# Mutating a nanobody against gluconokinase

The target was gluconokinase from Trypanosomatidae.

Target sequence: MSRKVSAVVVCGPSGVGKTTVGRKLAALFKCRFEEADDYHSDANKEKMRSGVPLTDDDRAPWLRRLQKGVLAPCQGLGTASMVLPCSALRRCYRDALRGMDYCKNSKAAANTLQHTDAFFLLLSGDVKLIEERLQARQGHFMSTSLHGSQTATSEALKPTELGSTVDLDDPPSLIATEAAELIRIATTSSLRISPQPPPTDAWPGQRMLQPLSL

Starting nanobody, numbered sequentially along the chain: EVQLLESGGGEVQPGGSLRLSCAASGFIIEDYFMSWYRQAPGKQREWVSTITFSGETFYAESVKGRFTISRDNAKNTLYLQMSSLRAEDTAVYYCARKEPRIDGYTFSLYEVWGQGTLVTVKP

The predicted pose of the binder on its target:
């Protein structure tokens, strides 16, 4: 059964390369690219500039603006017509982007929003690797405490969320190329699905190099 | 049955060269993304290089310019040509096949790995 994927949302903590992956992915699909942070209210931008974390109530109108103004207009335009880097760390944020009820109580918003078929590409990686990338990019840019908070609140994709989790070990251009292949498979009725093979052992070197009680 | 068989590892002096091979059976390597990974003692797995089914190549920054991934489709064999080797290249090197796997709405690239071949660069 083919799925419609009108938009790709590149998720993950700040500074992990969402924009870099997103731009490369938009180039591969020759489609539009939008920054989610550009859609924050002036009030939210002021809070962020002053170092005050946003609440879920602060995020609700931002997520609705993205869904209604950026993602919903892409429905029916074809495969991957929009790439949107957006932290979208919690499942309820991703639900809001899909036009479903925001996790709190916005029933009227959910009833008036067009459902959008988004593919969530979650960038995941070791906290240490993320810190190294941040330092290399910005010299001594110090957001490690904020970064640790974001990784602690990041929620894995649930089985009902269309998407993929990809390892930050890979460079952005490879991540984008791999994701493009997965998105193409997601949008075709002719699937390249292998039968589930018998589980192979985990990474072969883990037993030799993992000193945990294993 | 799907098998990946690495060979070509060994000891080498700094600045030396080795060519690793990964003989594949049970599938056609040009139909998949194929990768090399390595793991040094006491370190986490590190991605080294990938070749896509269209032949596009990607390299980790630490090996760019020194390592070359290639394949011989007639022999169904993946290669890693390593030159200008350094002590930090010492590791067990693993060949991997990546293939799409779909479980409901979740899409991933599943890895099938070989057993590894040891490369030791003398200090």
């Amino acid at each position: 059964m083919s799925r419609k994927v009108s938009a790709v949302v590149v998720c993950g903590p700040s500074g992990v390369g969402k924009t870099t992956v997103g731009r490369k992915l938009a180039a591969l699909f020759k489609c539009r690219f939008e920054e989610a942070d550009d859609y924050h209210s002036d009030a939210n931008k002021e809070k962020m500039r002053s170092g005050v974390p946003l609440t879920d109530d602060d995020r609700a109108p931002w997520l609705r603006r993205l869904q209604k103004g950026v993602l919903a207009p892409c429905q029916g335009l074809g495969t991957a017509s929009m790439v949107l880097p957006c932290s979208a760390l919690r499942r309820c944020y991703r639900d809001a982007l899909r036009g479903m009820d925001y996790c709190k109580n916005s029933k009227a918003a959910a009833n008036t929003l067009q459902h959008t078929d988004a593919f969530f590409l979650l960038l995941s990686g070791d906290v240490k690797l993320i810190e190294e990338r941040l330092q290399a990019r910005q010299g001594h840019f110090m957001s490690t405490s904020l970064h640790g908070s974001q990784t602690a609140t990041s929620e894995a994709l649930k089985p009902t969320e269309l998407g993929s989790t990809v390892d930050l070990d890979d460079p952005p251009s490879l991540i984008a190329t791999e994701a493009a292949e997965l998105i193409r498979i997601a949008t075709t009725s002719s699937l390249r699905i292998s039968p589930q093979p018998p589980p192979t052992d985990a990474w072969p070197g883990q037993r030799m190099l993992q000193p945990l009680s294993l | 049955e799907v098998q990946l068989l690495e060979s070509g590892g060994g000891e080498v002096q700094p600045g030396g060269s080795l060519r690793l091979s990964c003989a594949a059976s049970g599938f056609i390597i040009e139909d998949y993304f194929m990768s090399w990974y390595r793991q040094a003692p006491g370190k986490q797995r590190e991605w080294v290089s990938t070749i896509t089914f269209s032949g596009e190549t990607f390299y980790a920054e630490s090996v760019k310019g020194r390592f070359t991934i290639s394949r011989d489709n007639a022999k169904n064999t993946l290669y890693l040509q390593m030159s200008s080797l350094r002590a930090e290249d010492t590791a067990v090197y693993y060949c991997a096949r990546k293939e799409p796997r779909i479980d409901g709405y979740t899409f991933s690239l599943y890895e099938v790995w070989g057993q590894g071949t040891l490369v030791t660069v003398k200090p």

Every structure and outcome here reflects how a prediction model saw the interface, and none was measured in a laboratory.

## K98V and L109R

The CDR3 mutations K98V and L109R were strongly disfavored by the calculation relative to the starting design. Binder K98 had formed salt bridges with target D170 and E178, while binder L109 had rested against target E178 and L182. The variant could not be placed reliably on the target. Removing a paired charge and putting a new one beside a hydrophobic residue could each have contributed.

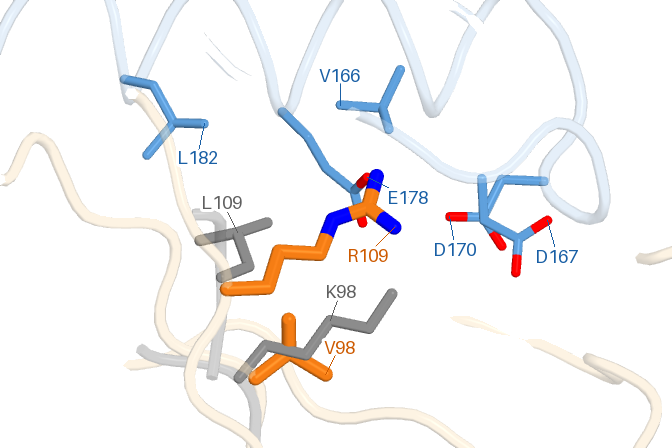
K98V and L109R are overlaid on the earlier pose near target D170, E178 and L182, with old side chains in gray, new ones in orange and target residues in blue. Here and below, any dashes link polar atoms that lie close in one sampled model; the discussion ignores those that don't recur across predictions.

## K98F and I102M

Combining K98F with I102M, also in CDR3, ranked far lower than the start and gave no dependable binding mode. Phenylalanine could not replace the lysine's salt bridges. Methionine may also have disturbed the contact between binder I102 and target I193, but the two effects could not be separated.

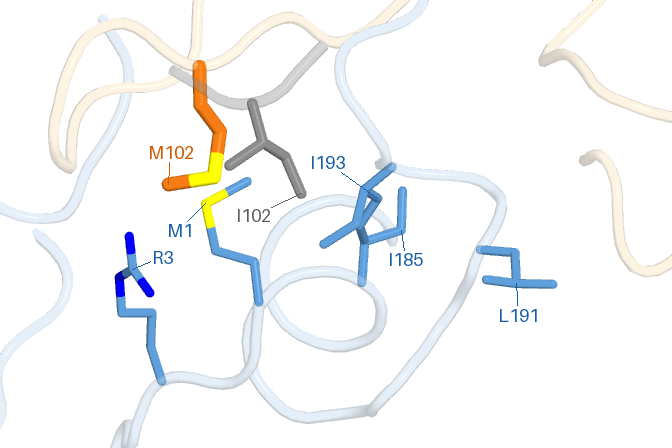
I102M is shown with target R3, I185, L191 and I193.

## K98L and E111D

The variant carrying K98L and E111D in CDR3 fell far below the start in the ranking, and its placement was uncertain. Binder E111 had made no consistent target contact, and aspartate preserved its charge. Suspicion therefore fell on position 98, where another hydrophobic side chain would have deprived target D170 and E178 of their positive partner.

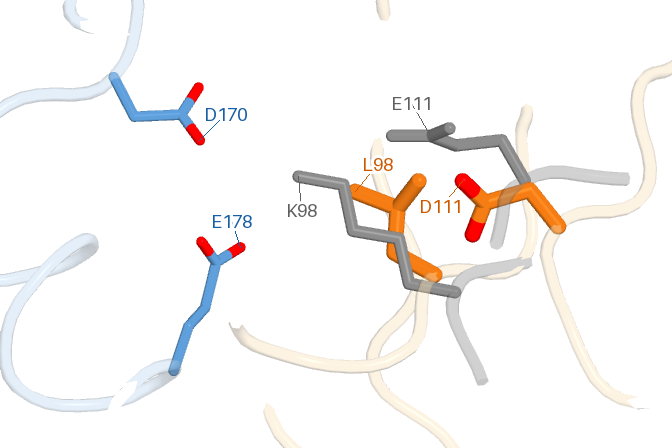
K98L and E111D are overlaid on the earlier pose with target D170 and E178.

## Y105G and F107L

The CDR3 pair Y105G and F107L ranked lower than the start. Binder Y105 had packed against target T160 and L162, whereas glycine only grazed target P159 and E161. Binder L107 kept the phenylalanine's backbone hydrogen bond to target G163 and its packing against L182 and A186, but lost the bond to S164. Binder R101 also lost contact with target Q196. Glycine was the likelier cause, since it removed a side chain and probably loosened the loop.

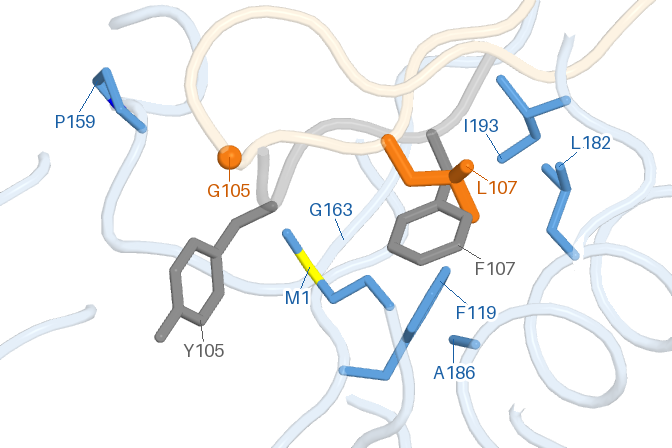
Y105G and F107L are shown with target P159, G163, L182 and A186.

## G104M and F107L

Pairing G104M with F107L in CDR3 was favored by the calculation, and this variant replaced the start as the running best. Binder M104 retained the backbone hydrogen bond to target R3 and added packing against the target loop at P159 and T160. Binder L107 held the backbone bonds to target G163 and S164, and touched I185 as well as L182 and A186 on the target helix.

Elsewhere, binder T106 gained hydrogen bonds to the backbone of target P159 and binder F33 reached target L174, although binder I102 lost target I193. Because F107L had also appeared in a disfavored variant, the difference plausibly came from filling space at 104 while keeping a side chain at 105.

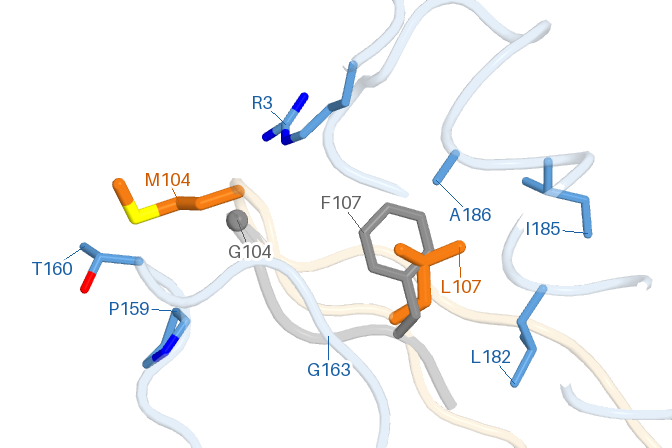
G104M and F107L are shown with target R3, P159, T160, L182 and I185.

## M104F and L109K

With M104F and L109K in CDR3, the design ranked far lower than the running best, and no reliable complex emerged. A rigid ring may have fitted target P159 and T160 less readily than flexible methionine. Lysine at 109, like arginine earlier, would have brought a charge close to hydrophobic target L182.

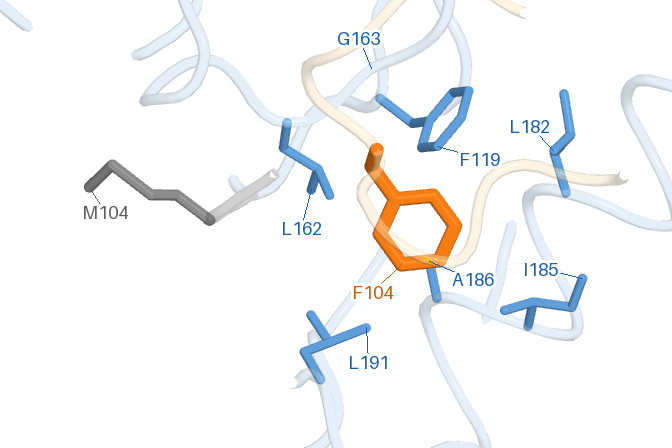
M104F is overlaid on the earlier pose, with target F119, L162, L182 and I185 drawn.

## L107N and L109Y

The calculation heavily disfavored the CDR3 mutations L107N and L109Y, leaving the nanobody's position unresolved. Binder L107 had occupied a nonpolar patch formed by target L182, I185 and A186. Asparagine was similar in size, but its amide would probably have been costly to bury there. Tyrosine at 109 may also have crowded the same helix.

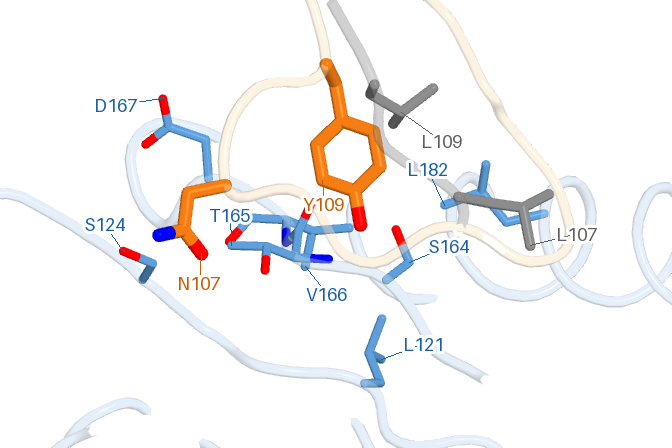
L107N and L109Y are overlaid on the earlier pose near target S164, V166, D167 and L182.

## F53Y and L107I

F53Y in CDR2 and L107I in CDR3 together ranked about level with the running best, and neither was carried forward. Binder Y53 still lay against target E181 and added a hydrogen bond to it. Binder I107 reproduced the leucine's backbone bonds and helix contacts. The patch thus appeared to accept either aliphatic shape, and the extra hydrogen bond brought no evident gain in this pairing.

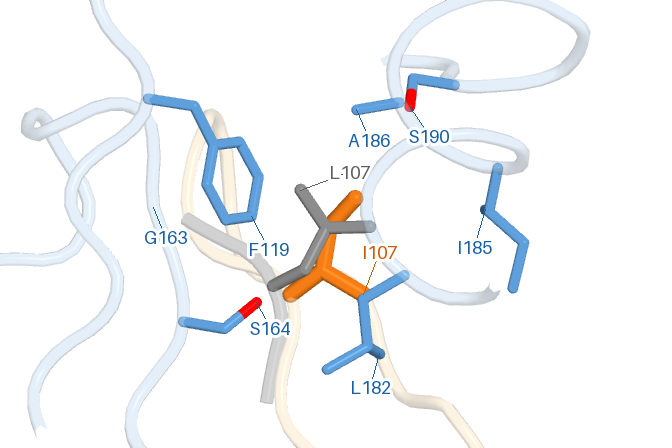
L107I is shown with target G163, S164, L182, I185 and A186.

## K98R and Y110K

The CDR3 variant with K98R and Y110K ranked far lower than the running best and had no trustworthy placement. Binder Y110 had only brushed target T200, so little direct contact was at stake there. Arginine kept the positive charge at 98, which suggested that pairing with target D170 and E178 might also depend on lysine's size and shape. The new charge at 110 remained an alternative explanation.

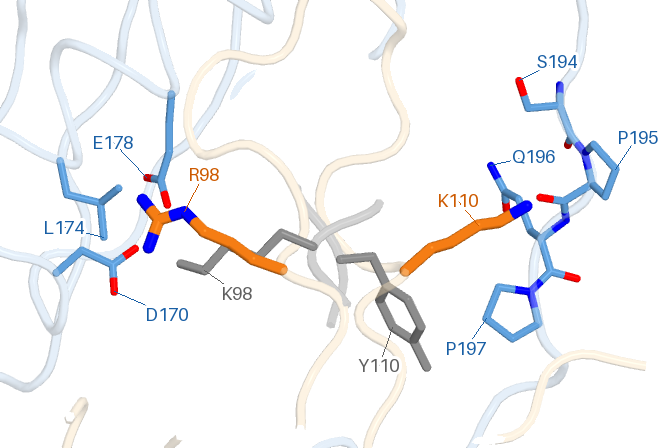
K98R and Y110K are overlaid on the earlier pose near target D170, E178, Q196 and P197.

## P100Y and Y110L

Introducing P100Y and Y110L into CDR3 was strongly disfavored, and the prediction settled on no convincing arrangement. Binder P100 had touched target I185, and its ring may have held the loop in a useful bend that tyrosine could not maintain. However, this variant also replaced Y110, which might have mattered more than its faint contact implied.

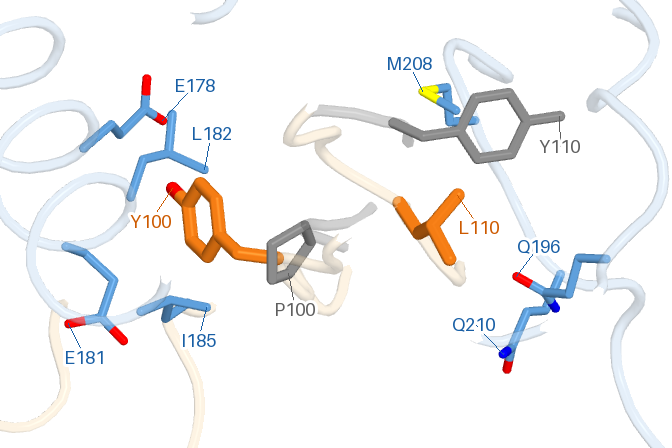
P100Y and Y110L are shown with target E181, L182, I185 and Q196.

## F33Y and K98Y

F33Y in CDR1, combined with K98Y in CDR3, ranked far below the running best and yielded no reliable interface. Binder F33 had lain along the target helix at L174, T177, E178 and E181, where an added hydroxyl might not have fitted. Losing the K98 salt bridges offered another explanation, consistent with the earlier uncharged replacements.

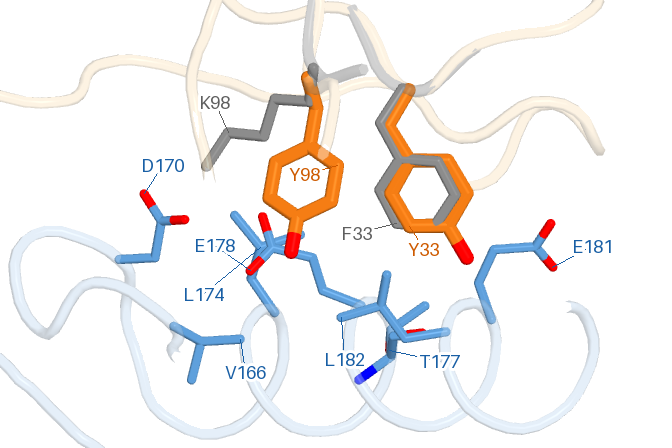
F33Y and K98Y are overlaid on the earlier pose near target D170, L174, T177 and E178.

## F53R and Y105A

The calculation neither favored nor disfavored F53R in CDR2 with Y105A in CDR3, so the running best stood. Binder R53 exchanged packing against target E181 for a salt bridge. Binder A105 lost the tyrosine's contact with target R3 but kept the contact with T160 and the backbone bond to P159.

The nanobody also shifted: its F33 and F58 left target L174, and its K98 lost the salt bridge to target D170. Gains and losses may have cancelled. In this setting at least, a ring at 105 was dispensable.

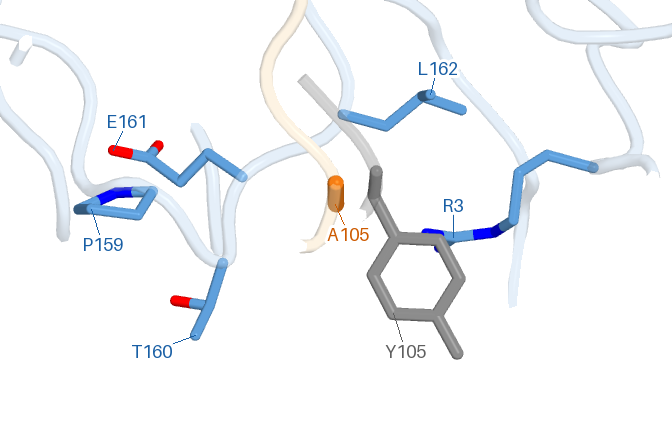
Y105A is shown with target R3, P159, T160 and L162.

## Y105S and L107N

Together, Y105S and L107N in CDR3 ranked far lower than the running best, with no well-defined binding mode. Serine removed the ring that had met target R3 and T160, although alanine had been tolerated there. The stronger suspect was asparagine at 107, which again would have presented a polar group to target L182, I185 and A186.

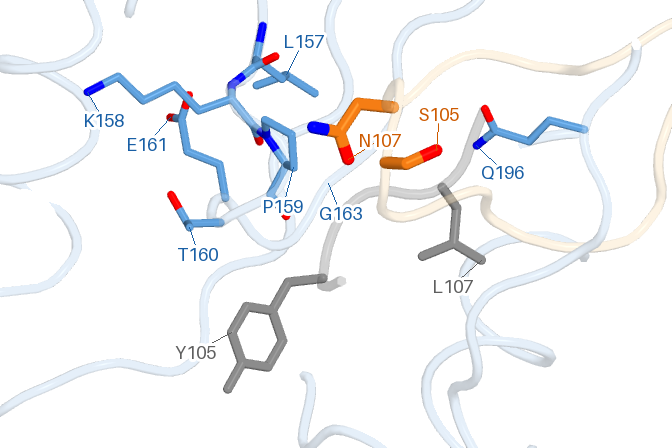
Y105S and L107N are overlaid on the earlier pose near target P159, T160, E161 and G163.

## F53N and E111F

F53N in CDR2 with E111F in CDR3 ranked higher and became the running best, retaining G104M and F107L. Binder N53 replaced ring packing with a hydrogen bond to target E181. Binder E111 had sat near the like charge of target D167, whereas F111 was neutral and made a backbone hydrogen bond to target D201.

Binder Y110 now packed against D201 too, and framework W113 bonded to that residue's backbone. Binder T106 gained a backbone bond with target E161, while binder I102 lost contact with target L191. Relief of charge repulsion may have let CDR3 settle closer, but neither mutation was tested alone.

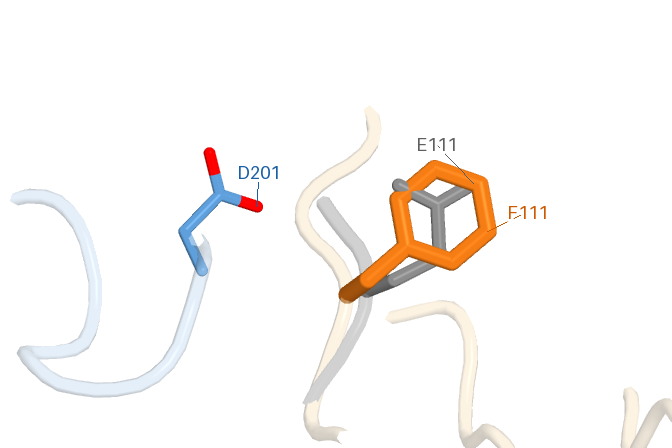
E111F is shown with target D201.

## T106F and L109I

The CDR3 mutations T106F and L109I were disfavored relative to the new running best. Binder T106 had packed against target L157 and P159 and hydrogen-bonded to the backbone of K158, P159 and E161. Phenylalanine, lacking a hydroxyl, kept only the packing against P159. Binder I109 retained target L182 and added E178.

The pose moved, taking binder P100 from target I185 to E181 and breaking the contacts of binder D103 with target P159 and binder M104 with target R3. New contacts from binder L107 to target F119 and binder F111 to target T200 apparently did not compensate. Loss of the threonine's hydrogen bonds was the most plausible cause.

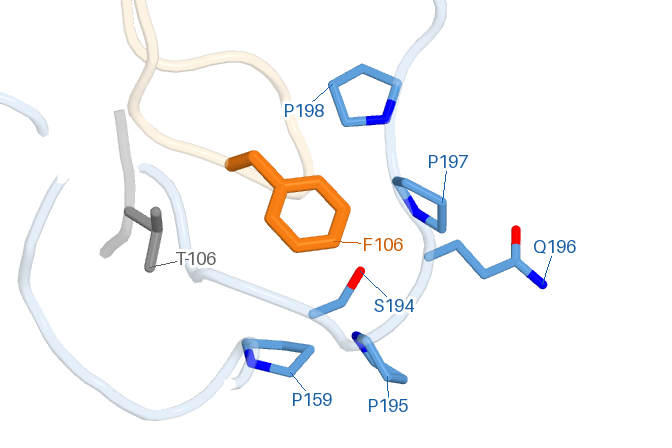
T106F is shown near target P159, Q196 and P197, with the earlier binder overlaid on the new pose.

## F33Y and R101N

F33Y in CDR1 with R101N in CDR3 ranked far lower than the running best and could not be positioned with confidence. Binder R101 had bonded to the backbone of target Q196 and leaned on P198, contacts that a shorter asparagine might not reach. Both variants containing F33Y fared poorly, hinting at a tight fit against the target helix, though each had another possible cause.

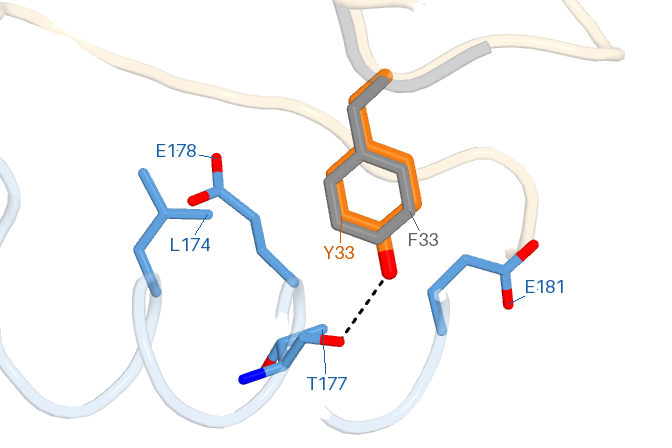
F33Y is shown with target L174, T177, E178 and E181.

## The resulting design

The best design overall carried F53N, G104M, F107L and E111F. It ranked far higher than the start, and its interface was predicted with confidence.

Final sequence: EVQLLESGGGEVQPGGSLRLSCAASGFIIEDYFMSWYRQAPGKQREWVSTITNSGETFYAESVKGRFTISRDNAKNTLYLQMSSLRAEDTAVYYCARKEPRIDMYTLSLYFVWGQGTLVTVKP

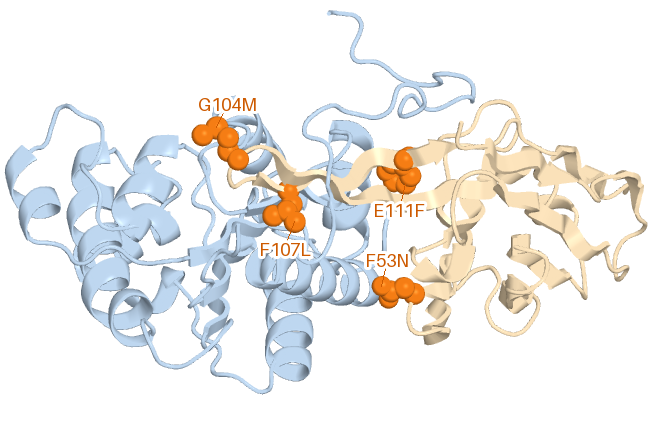
The whole final complex is shown with the target in pale blue, the binder in pale orange and the side chains that differ from the start as orange spheres.

## What the predictions favored

Along the target helix, the predictions favored lysine at binder position 98, paired with target E178 and nearby D170. They also favored nonpolar side chains facing target L182, I185 and A186: leucine or isoleucine at 107, leucine at 109 and proline at 100. Binder F33, W47, T50 and F58 covered the region around target L174, while framework Y37, R45, Y94 and W113 surrounded target W203. Of these supporting residues, only F33 was varied.

Along the target loop from L157 to E161, the preferred combination was methionine at binder 104 for packing, tyrosine at 105 (with alanine tolerated in one pairing) and threonine at 106 for hydrogen bonding. Binder 53 accepted several partners for target E181, and the best design combined asparagine there with a neutral phenylalanine at 111 in place of an acid near target D167.

The predictions argued against replacing K98, even with arginine, and against a polar residue at 107, a charged or bulky one at 109, glycine at 105 or a ring at 106. Changes to binder F33, P100, R101 and Y110 also warranted caution. Since every variant carried two mutations, each of these preferences remained an inference about predicted binding.